Client: My target is a stretch of flowering-plant clathrin heavy chain: MDYINRLDNFDGSDFGEIVVKAQLYEEAFAVFKKFNLNVQAVNVLLYNIQSIKRVVEFAFFVEEDAVWSLLGNAQHEAGMVDDAIELFMRLKPA

The starting design is a 66-residue minibinder: PTLKERKEALIAVKRMLVKQLIKQGDKDAEEYAKRLEEYVKNDASYEGLAEFFQILLDAVVDEINN

A model of the two together, with the target as the first chain:
Amino acid sequence: MDYINRLDNFDGSDFGEIVVKAQLYEEAFAVFKKFNLNVQAVNVLLYNIQSIKRVVEFAFFVEEDAVWSLLGNAQHEAGMVDDAIELFMRLKPA
Amino acid sequence: PTLKERKEALIAVKRMLVKQLIKQGDKDAEEYAKRLEEYVKNDASYEGLAEFFQILLDAVVDEINN
Repeated sequence: MDYINRLDNFDGSDFGEIVVKAQLYEEAFAVFKKFNLNVQAVNVLLYNIQSIKRVVEFAFFVEEDAVWSLLGNAQHEAGMVDDAIELFMRLKPA
Repeated sequence: PTLKERKEALIAVKRMLVKQLIKQGDKDAEEYAKRLEEYVKNDASYEGLAEFFQILLDAVVDEINN
């Protein structure tokens, strides 16, 4: 392990999870977003904040295949099948 | 958790960010520490504490990316 390169080894994933455990979900979302941990950010929106609407907004912001897939799956599980189909037709899924 | 518990948790995680800024050698870290304790002393609103959290987070990430 390179000691000099480890002086700034702050782990956004570990910190974000600490913030989740503190039940500060908006702050946890901000941490994961800032560190480009987009799947973890979506998980906070889905399971802690519980807002598919905000997952939609985030998916348009980052435009990543993994986020679009998580959104589609969440819409499907929620019985929003028409919304999930429409989203995939609009977006560029992998 | 109650509003009081959320504010205390938010202060605690902000102190972790200030500690990281000190470790990174950020020249504004001492001023951030002073500002955080002023927020605590003045019983700042949750919204004020949350705005300051974002400022600290941005500073930590900017130092990592340098």

How does it sit?

Consultant: All structures and binding outcomes here are computed predictions, not measurements. The binder's first helix lies along target Phe10, Phe15, Ile18, Val19 and Leu24. Its third helix covers target Phe10, Phe15, Ala30, Val31 and Phe35, with polar links to Glu27 and Lys34. Each step edits the best binder so far, the parent; the residues an edited position touches are always the target's.

Client: First, tyrosine replaces first-helix Gln24, which has no steady contact, and glutamate replaces third-helix Phe53, which touches Phe15, Glu27 and Val31. Variant and parent should bind about equally: true or false?

Consultant: False; predicted binding is far worse, with no reliable pose. A negative charge probably suits neither the greasy patch nor target Glu27.

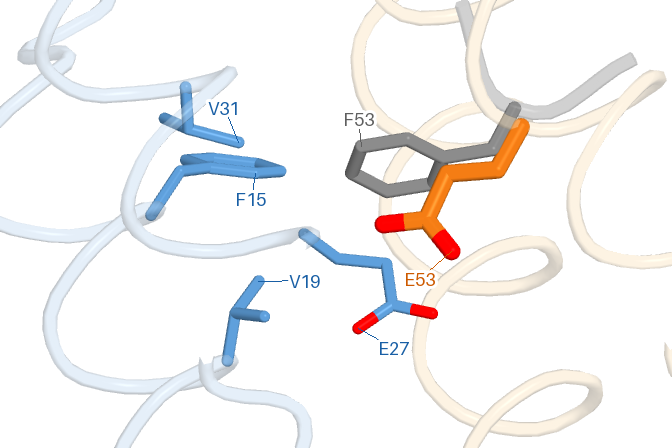
Glutamate (orange) in place of Phe53 (gray), with target Phe15, Val19, Glu27 and Val31 (blue). Throughout, dashed lines are the polar contacts of just the one model drawn; a bond that most other predictions lack is treated as absent in the text.

Client: Take isoleucine in place of Phe53, and valine in place of third-helix Ile64, which meets Phe10 and Phe35. Stronger or weaker?

Consultant: Much weaker, by prediction, and the placement is uncertain. Both stay hydrophobic but shrink, so greasiness alone seems insufficient.

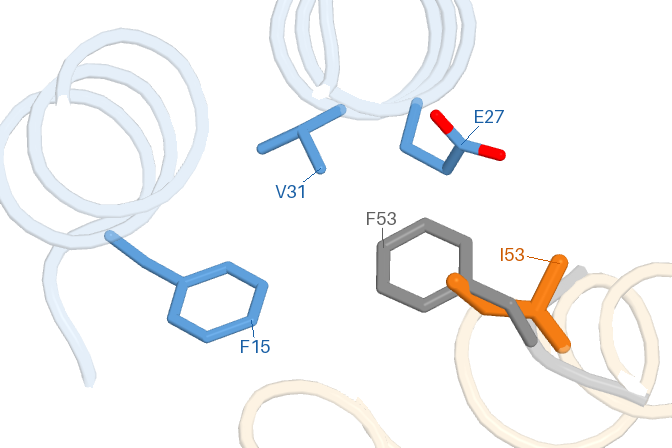
Isoleucine in place of Phe53, overlaid on the parent's pose, with target Phe15, Glu27 and Val31.

Client: Does asparagine in place of Phe53 reduce affinity, alongside tryptophan in place of third-helix Val61, which touches Lys34 and Phe35?

Consultant: Yes, predicted affinity falls sharply, and no dependable pose emerges. Asparagine may leave the hydrophobic patch uncovered, or tryptophan may crowd its neighbours.

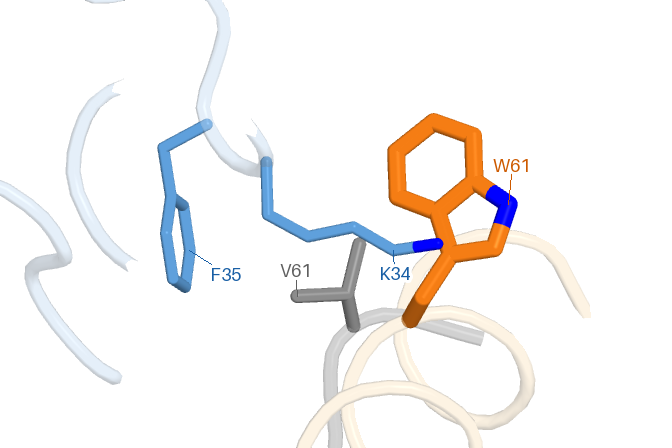
Tryptophan in place of Val61, overlaid on the parent's pose, with target Lys34 and Phe35.

Client: Third-helix Leu57 rests against Ala30, Val31 and Lys34. Would glutamine there, with alanine in place of Val61, make binding worse or better?

Consultant: Far worse, as modelled, with no convincing placement. Both edits remove hydrophobic surface that probably seats this helix.

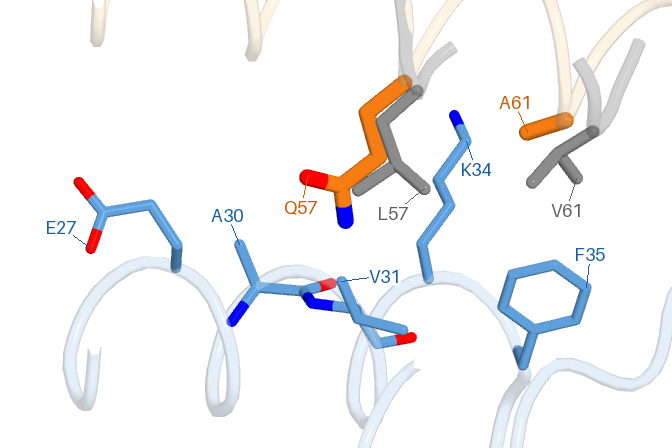
Glutamine and alanine in place of Leu57 and Val61, overlaid on the parent's pose, with target Ala30, Val31, Lys34 and Phe35.

Client: In the first helix, arginine replaces Ala9, which touches Leu24, and alanine replaces Val13, which touches Phe15, Val19 and Leu24. True or false: this outperforms the parent?

Consultant: True; it is predicted to bind better and becomes the parent. Arg9 meets Ala22 and Leu24 and hydrogen-bonds to Ala22's backbone, while Ala13 keeps only Phe15. Binder Arg6 now reaches Leu24. The helix may settle more comfortably, though neither edit can take sole credit.

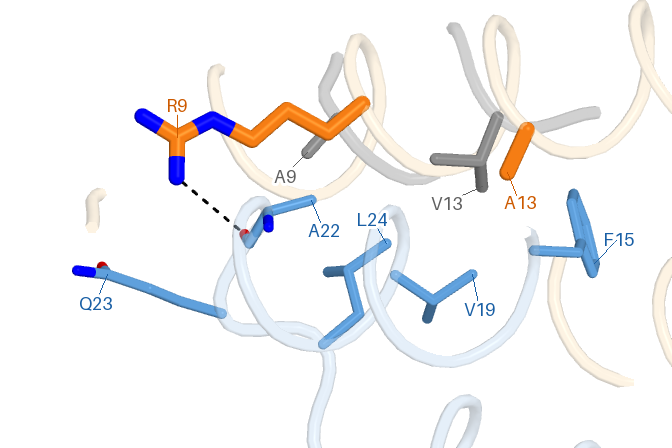
Arginine and alanine in place of Ala9 and Val13, with target Phe15, Val19, Ala22 and Leu24.

Client: Next, glutamate replaces Ala13, beside Phe15, and methionine replaces Ile64, beside Phe10 and Phe35. I claim binding stays about equal. True?

Consultant: False; computed binding is far worse, without a trustworthy pose. Burying charge against target Phe15 is a plausible cause, though flexible methionine may contribute.

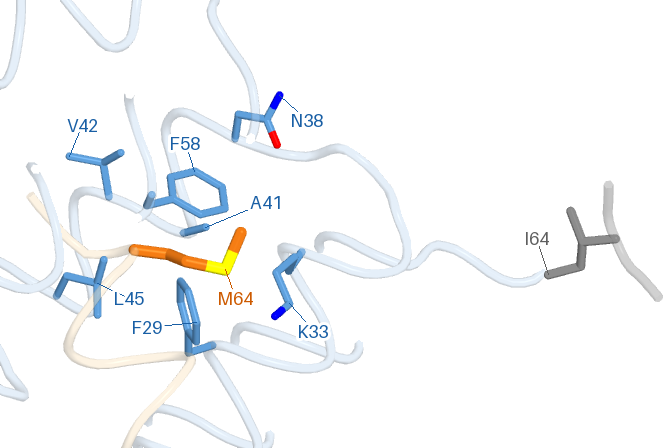
Methionine in place of Ile64, overlaid on the parent's pose, with target Phe29, Lys33, Val42 and Leu45.

Client: Tryptophan replaces first-helix Arg6, which leans on Leu24, and glutamine replaces Arg9, which bonds to Ala22. Stronger or weaker?

Consultant: Much weaker, in the prediction. Trp6 only grazes Gln23 and Leu24; Gln9 still meets Ala22 and Leu24 without the hydrogen bond. Poorer packing around target Leu24 may be involved.

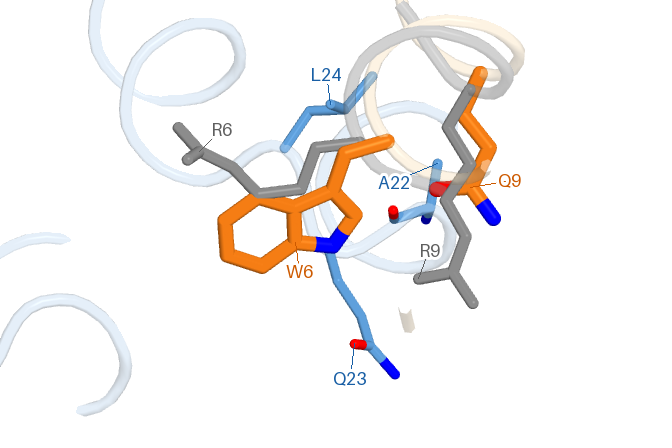
Tryptophan and glutamine in place of Arg6 and Arg9, with target Ala22, Gln23 and Leu24.

Client: In the first helix, glutamine replaces Lys14, which lacks a steady contact, and arginine replaces Lys23, which hydrogen-bonds to Leu7's backbone. Does that reduce affinity?

Consultant: No, predicted affinity rises, and both edits carry forward. Gln14 still has no steady partner and Arg23 merely brushes Leu7, so the contacts don't explain the gain.

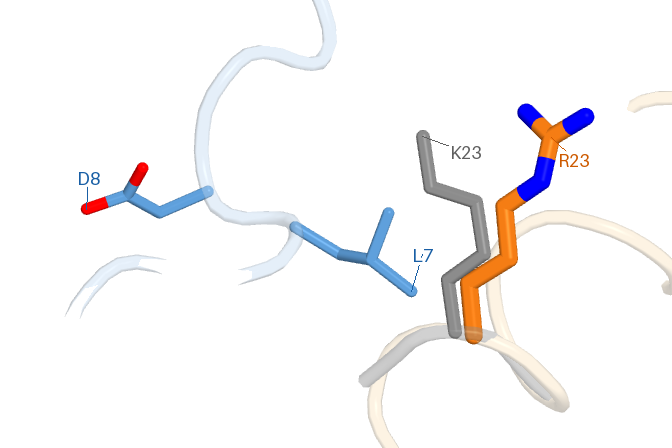
Arginine in place of Lys23, with target Leu7 and Asp8.

Client: Suppose alanine replaces Arg9, against Ala22 and Leu24, and aspartate replaces second-helix Glu30, which has no lasting contact. Worse or better?

Consultant: Neither; modelled binding is about the same, and the parent stays. Ala9 touches only Leu24, and Asp30 gains no partner. Arg9's hydrogen bond therefore looks dispensable.

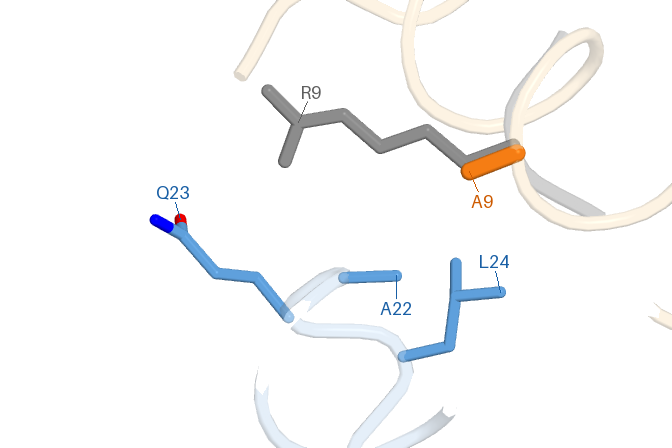
Alanine in place of Arg9, with target Ala22, Gln23 and Leu24.

Client: Lysine replaces Arg23, which brushes Leu7, and tyrosine replaces third-helix Gln54, which grazes Ala30. True or false: this beats the parent?

Consultant: False; they roughly tie in predicted binding, so the parent stands. Lys23 touches Asp8 and hydrogen-bonds to its backbone, while Tyr54 lies against Glu27 and Ala30. Extra contacts apparently need not help.

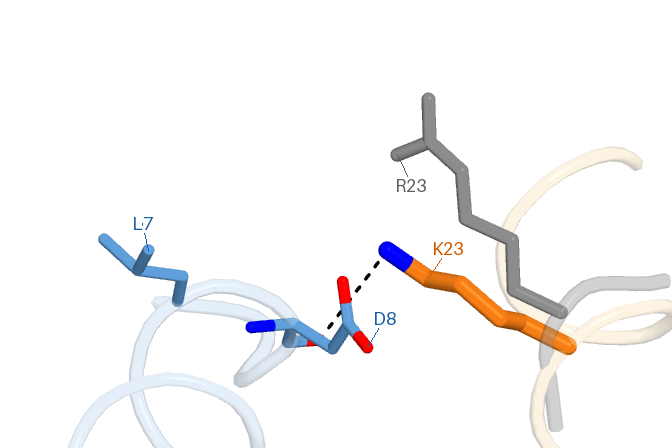
Lysine in place of Arg23, with target Leu7 and Asp8.

Client: Isoleucine replaces Leu57, over Ala30, Val31 and Lys34, and leucine replaces neighbouring Asp58, which forms a salt bridge with Lys34. Binding stays about equal: true or false?

Consultant: False; expected binding is far worse, with no reliable placement. Leucine cannot pair with a charge, and isoleucine's branching near the backbone may fit poorly.

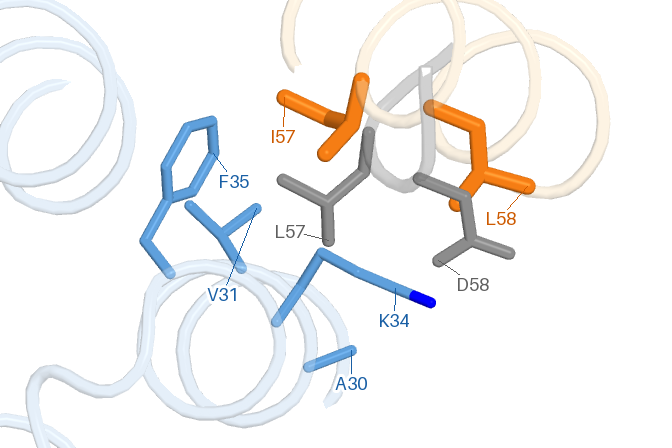
Isoleucine and leucine in place of Leu57 and Asp58, with target Ala30, Val31, Lys34 and Phe35.

Client: Valine replaces Pro1, in the opening loop against Gln23, and phenylalanine replaces first-helix Leu17, against Phe15. Stronger or weaker?

Consultant: Weaker, as computed. Val1 skims Gln23, Phe17 meets Phe15 and Val19, and the pose shifts. Binder Arg6 gains a salt bridge to Glu27, Arg9 a hydrogen bond to Gln23, and Gln20 contact with Phe15. But binder Met16 and Phe53 lose Phe15, and Leu10 loses Glu27. The larger ring may disturb the central packing.

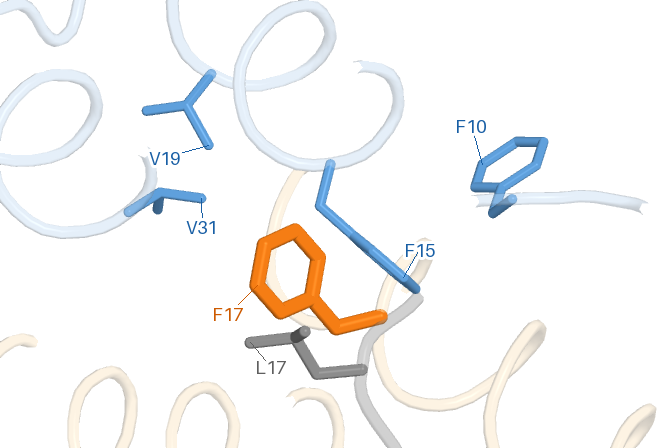
Phenylalanine in place of Leu17, with target Phe10, Phe15, Val19 and Val31.

Client: Third-helix Tyr46 touches and hydrogen-bonds to Glu27. Does phenylalanine there reduce affinity, with lysine in place of Gln54, near Ala30?

Consultant: Yes, predicted affinity drops. Phe46 meets Leu24 instead, Lys54 has no steady partner, and binder Arg6 loses Leu24. The missing hydroxyl is a likely contributor.

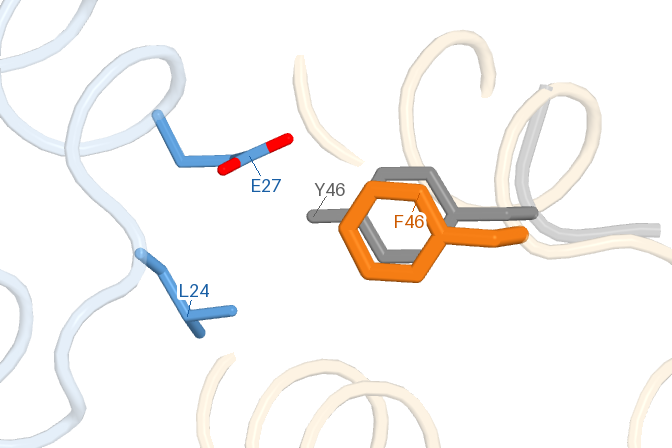
Phenylalanine in place of Tyr46, with target Leu24 and Glu27.

Client: Imagine threonine in place of Arg9, by Ala22 and Leu24, and tryptophan in place of Asp58, the partner of Lys34. Worse or better?

Consultant: Far worse in predicted binding, without a dependable pose. Since position 9 seems to tolerate alanine, suspicion falls mainly on trading the salt bridge for a bulky ring.

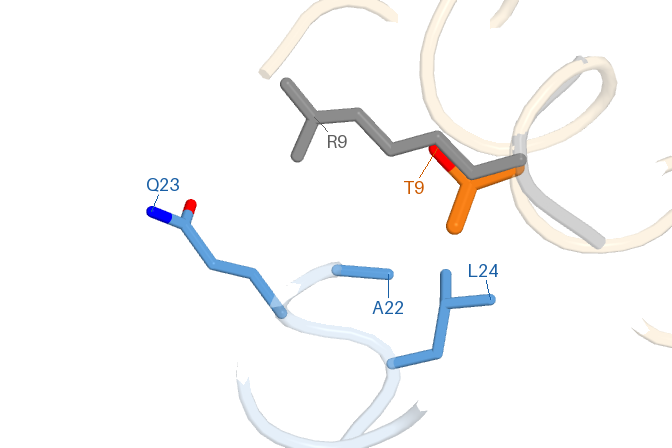
Threonine in place of Arg9, overlaid on the parent's pose, with target Ala22, Gln23 and Leu24.

Client: Phenylalanine replaces Arg6, on Leu24, and tryptophan replaces Phe53, on Phe15, Glu27 and Val31. True or false: this outperforms the parent?

Consultant: False; it is predicted to underperform. Phe6 meets Gln23. Trp53 keeps the old partners, adding Val19 and a hydrogen bond to Glu27's backbone. However, binder Leu10 loses its packing against Glu27, and Asp58 against Lys34, so the added bulk may displace neighbours.

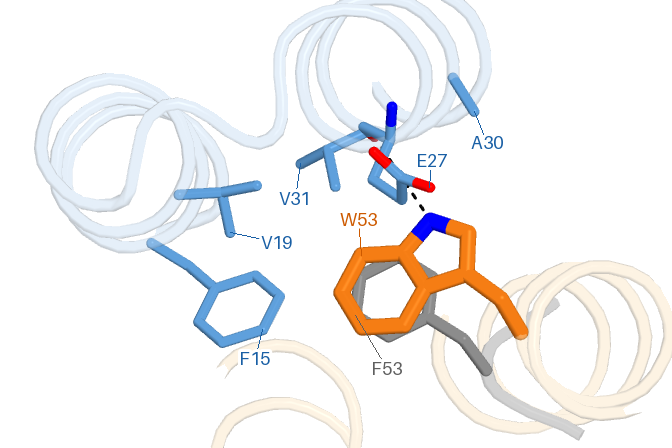
Tryptophan in place of Phe53, with target Phe15, Val19, Glu27 and Val31.

Client: Leucine replaces both Tyr46, bonded to Glu27, and Ile64, against Phe10 and Phe35. My claim is roughly equal binding. True?

Consultant: False; modelled binding is worse. Leu64 keeps both partners, whereas Leu46 has no steady contact, again suggesting that the link to target Glu27 matters.

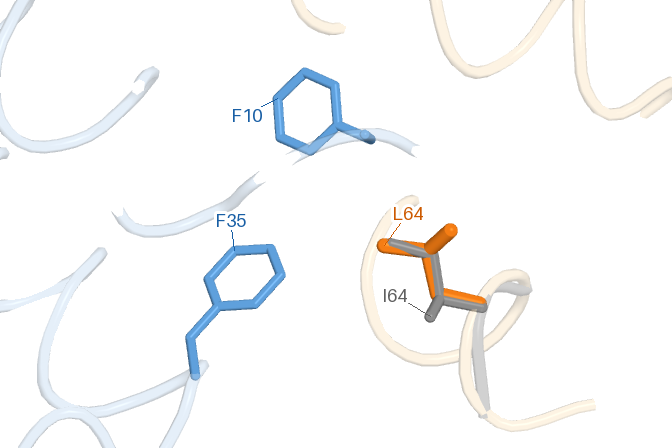
Leucine in place of Ile64, with target Phe10 and Phe35.

Client: Methionine replaces Arg9, beside Ala22 and Leu24, and phenylalanine replaces Leu57, against Ala30, Val31 and Lys34. Stronger or weaker?

Consultant: Much weaker, by prediction, with no convincing pose. The ring is perhaps too large for leucine's seat, though methionine's share is unknown.

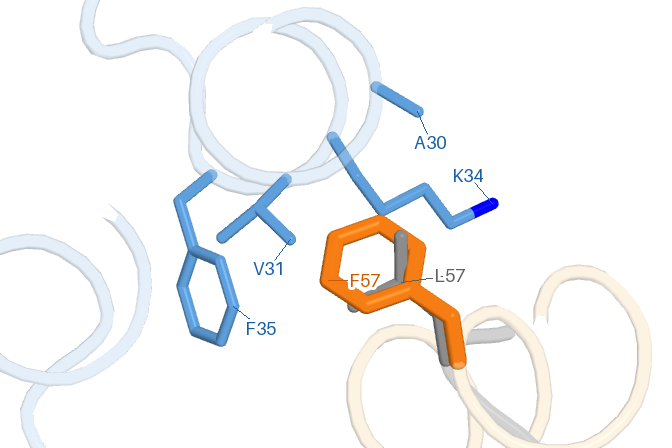
Phenylalanine in place of Leu57, overlaid on the parent's pose, with target Ala30, Val31, Lys34 and Phe35.

Client: Which design comes out best?

Consultant: The one carrying Arg9, Ala13, Gln14 and Arg23, which has a confidently modelled interface and better predicted binding than the start: PTLKERKERLIAAQRMLVKQLIRQGDKDAEEYAKRLEEYVKNDASYEGLAEFFQILLDAVVDEINN

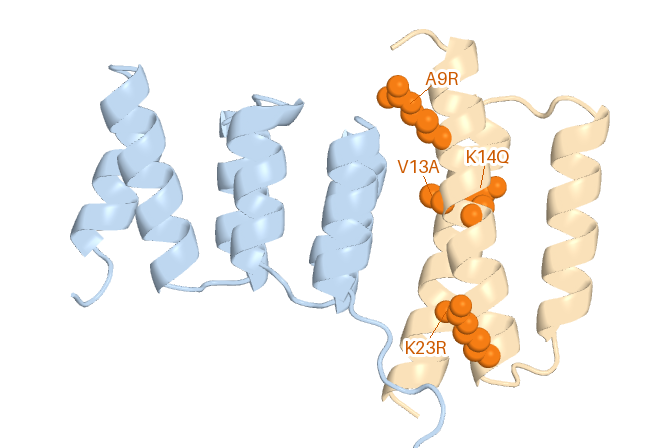
The final complex, with the target pale blue, the binder pale orange and side chains that differ from the start as orange spheres.

Client: What does this target want from a binder?

Consultant: The edits come in pairs, so individual preferences are inferences. The predictions favor a closely fitted hydrophobic third helix: Phe53 against target Phe15 and Val31, Leu57 over Ala30 and Val31, and Val60, Val61 and Ile64 across Phe10 and Phe35. They also favor keeping two polar links, binder Tyr46 to Glu27 and Asp58 to Lys34.

On the first helix, they favor a small, uncharged residue at 13, Met16 and Leu17 against target Phe15, and Arg6 and Leu10 against Leu24. Binder position 9 appears to accept arginine or alanine. They disfavor charged or polar replacements in the hydrophobic patch, resizing its side chains, aromatic rings at position 6, and new contacts gained at the expense of the central packing.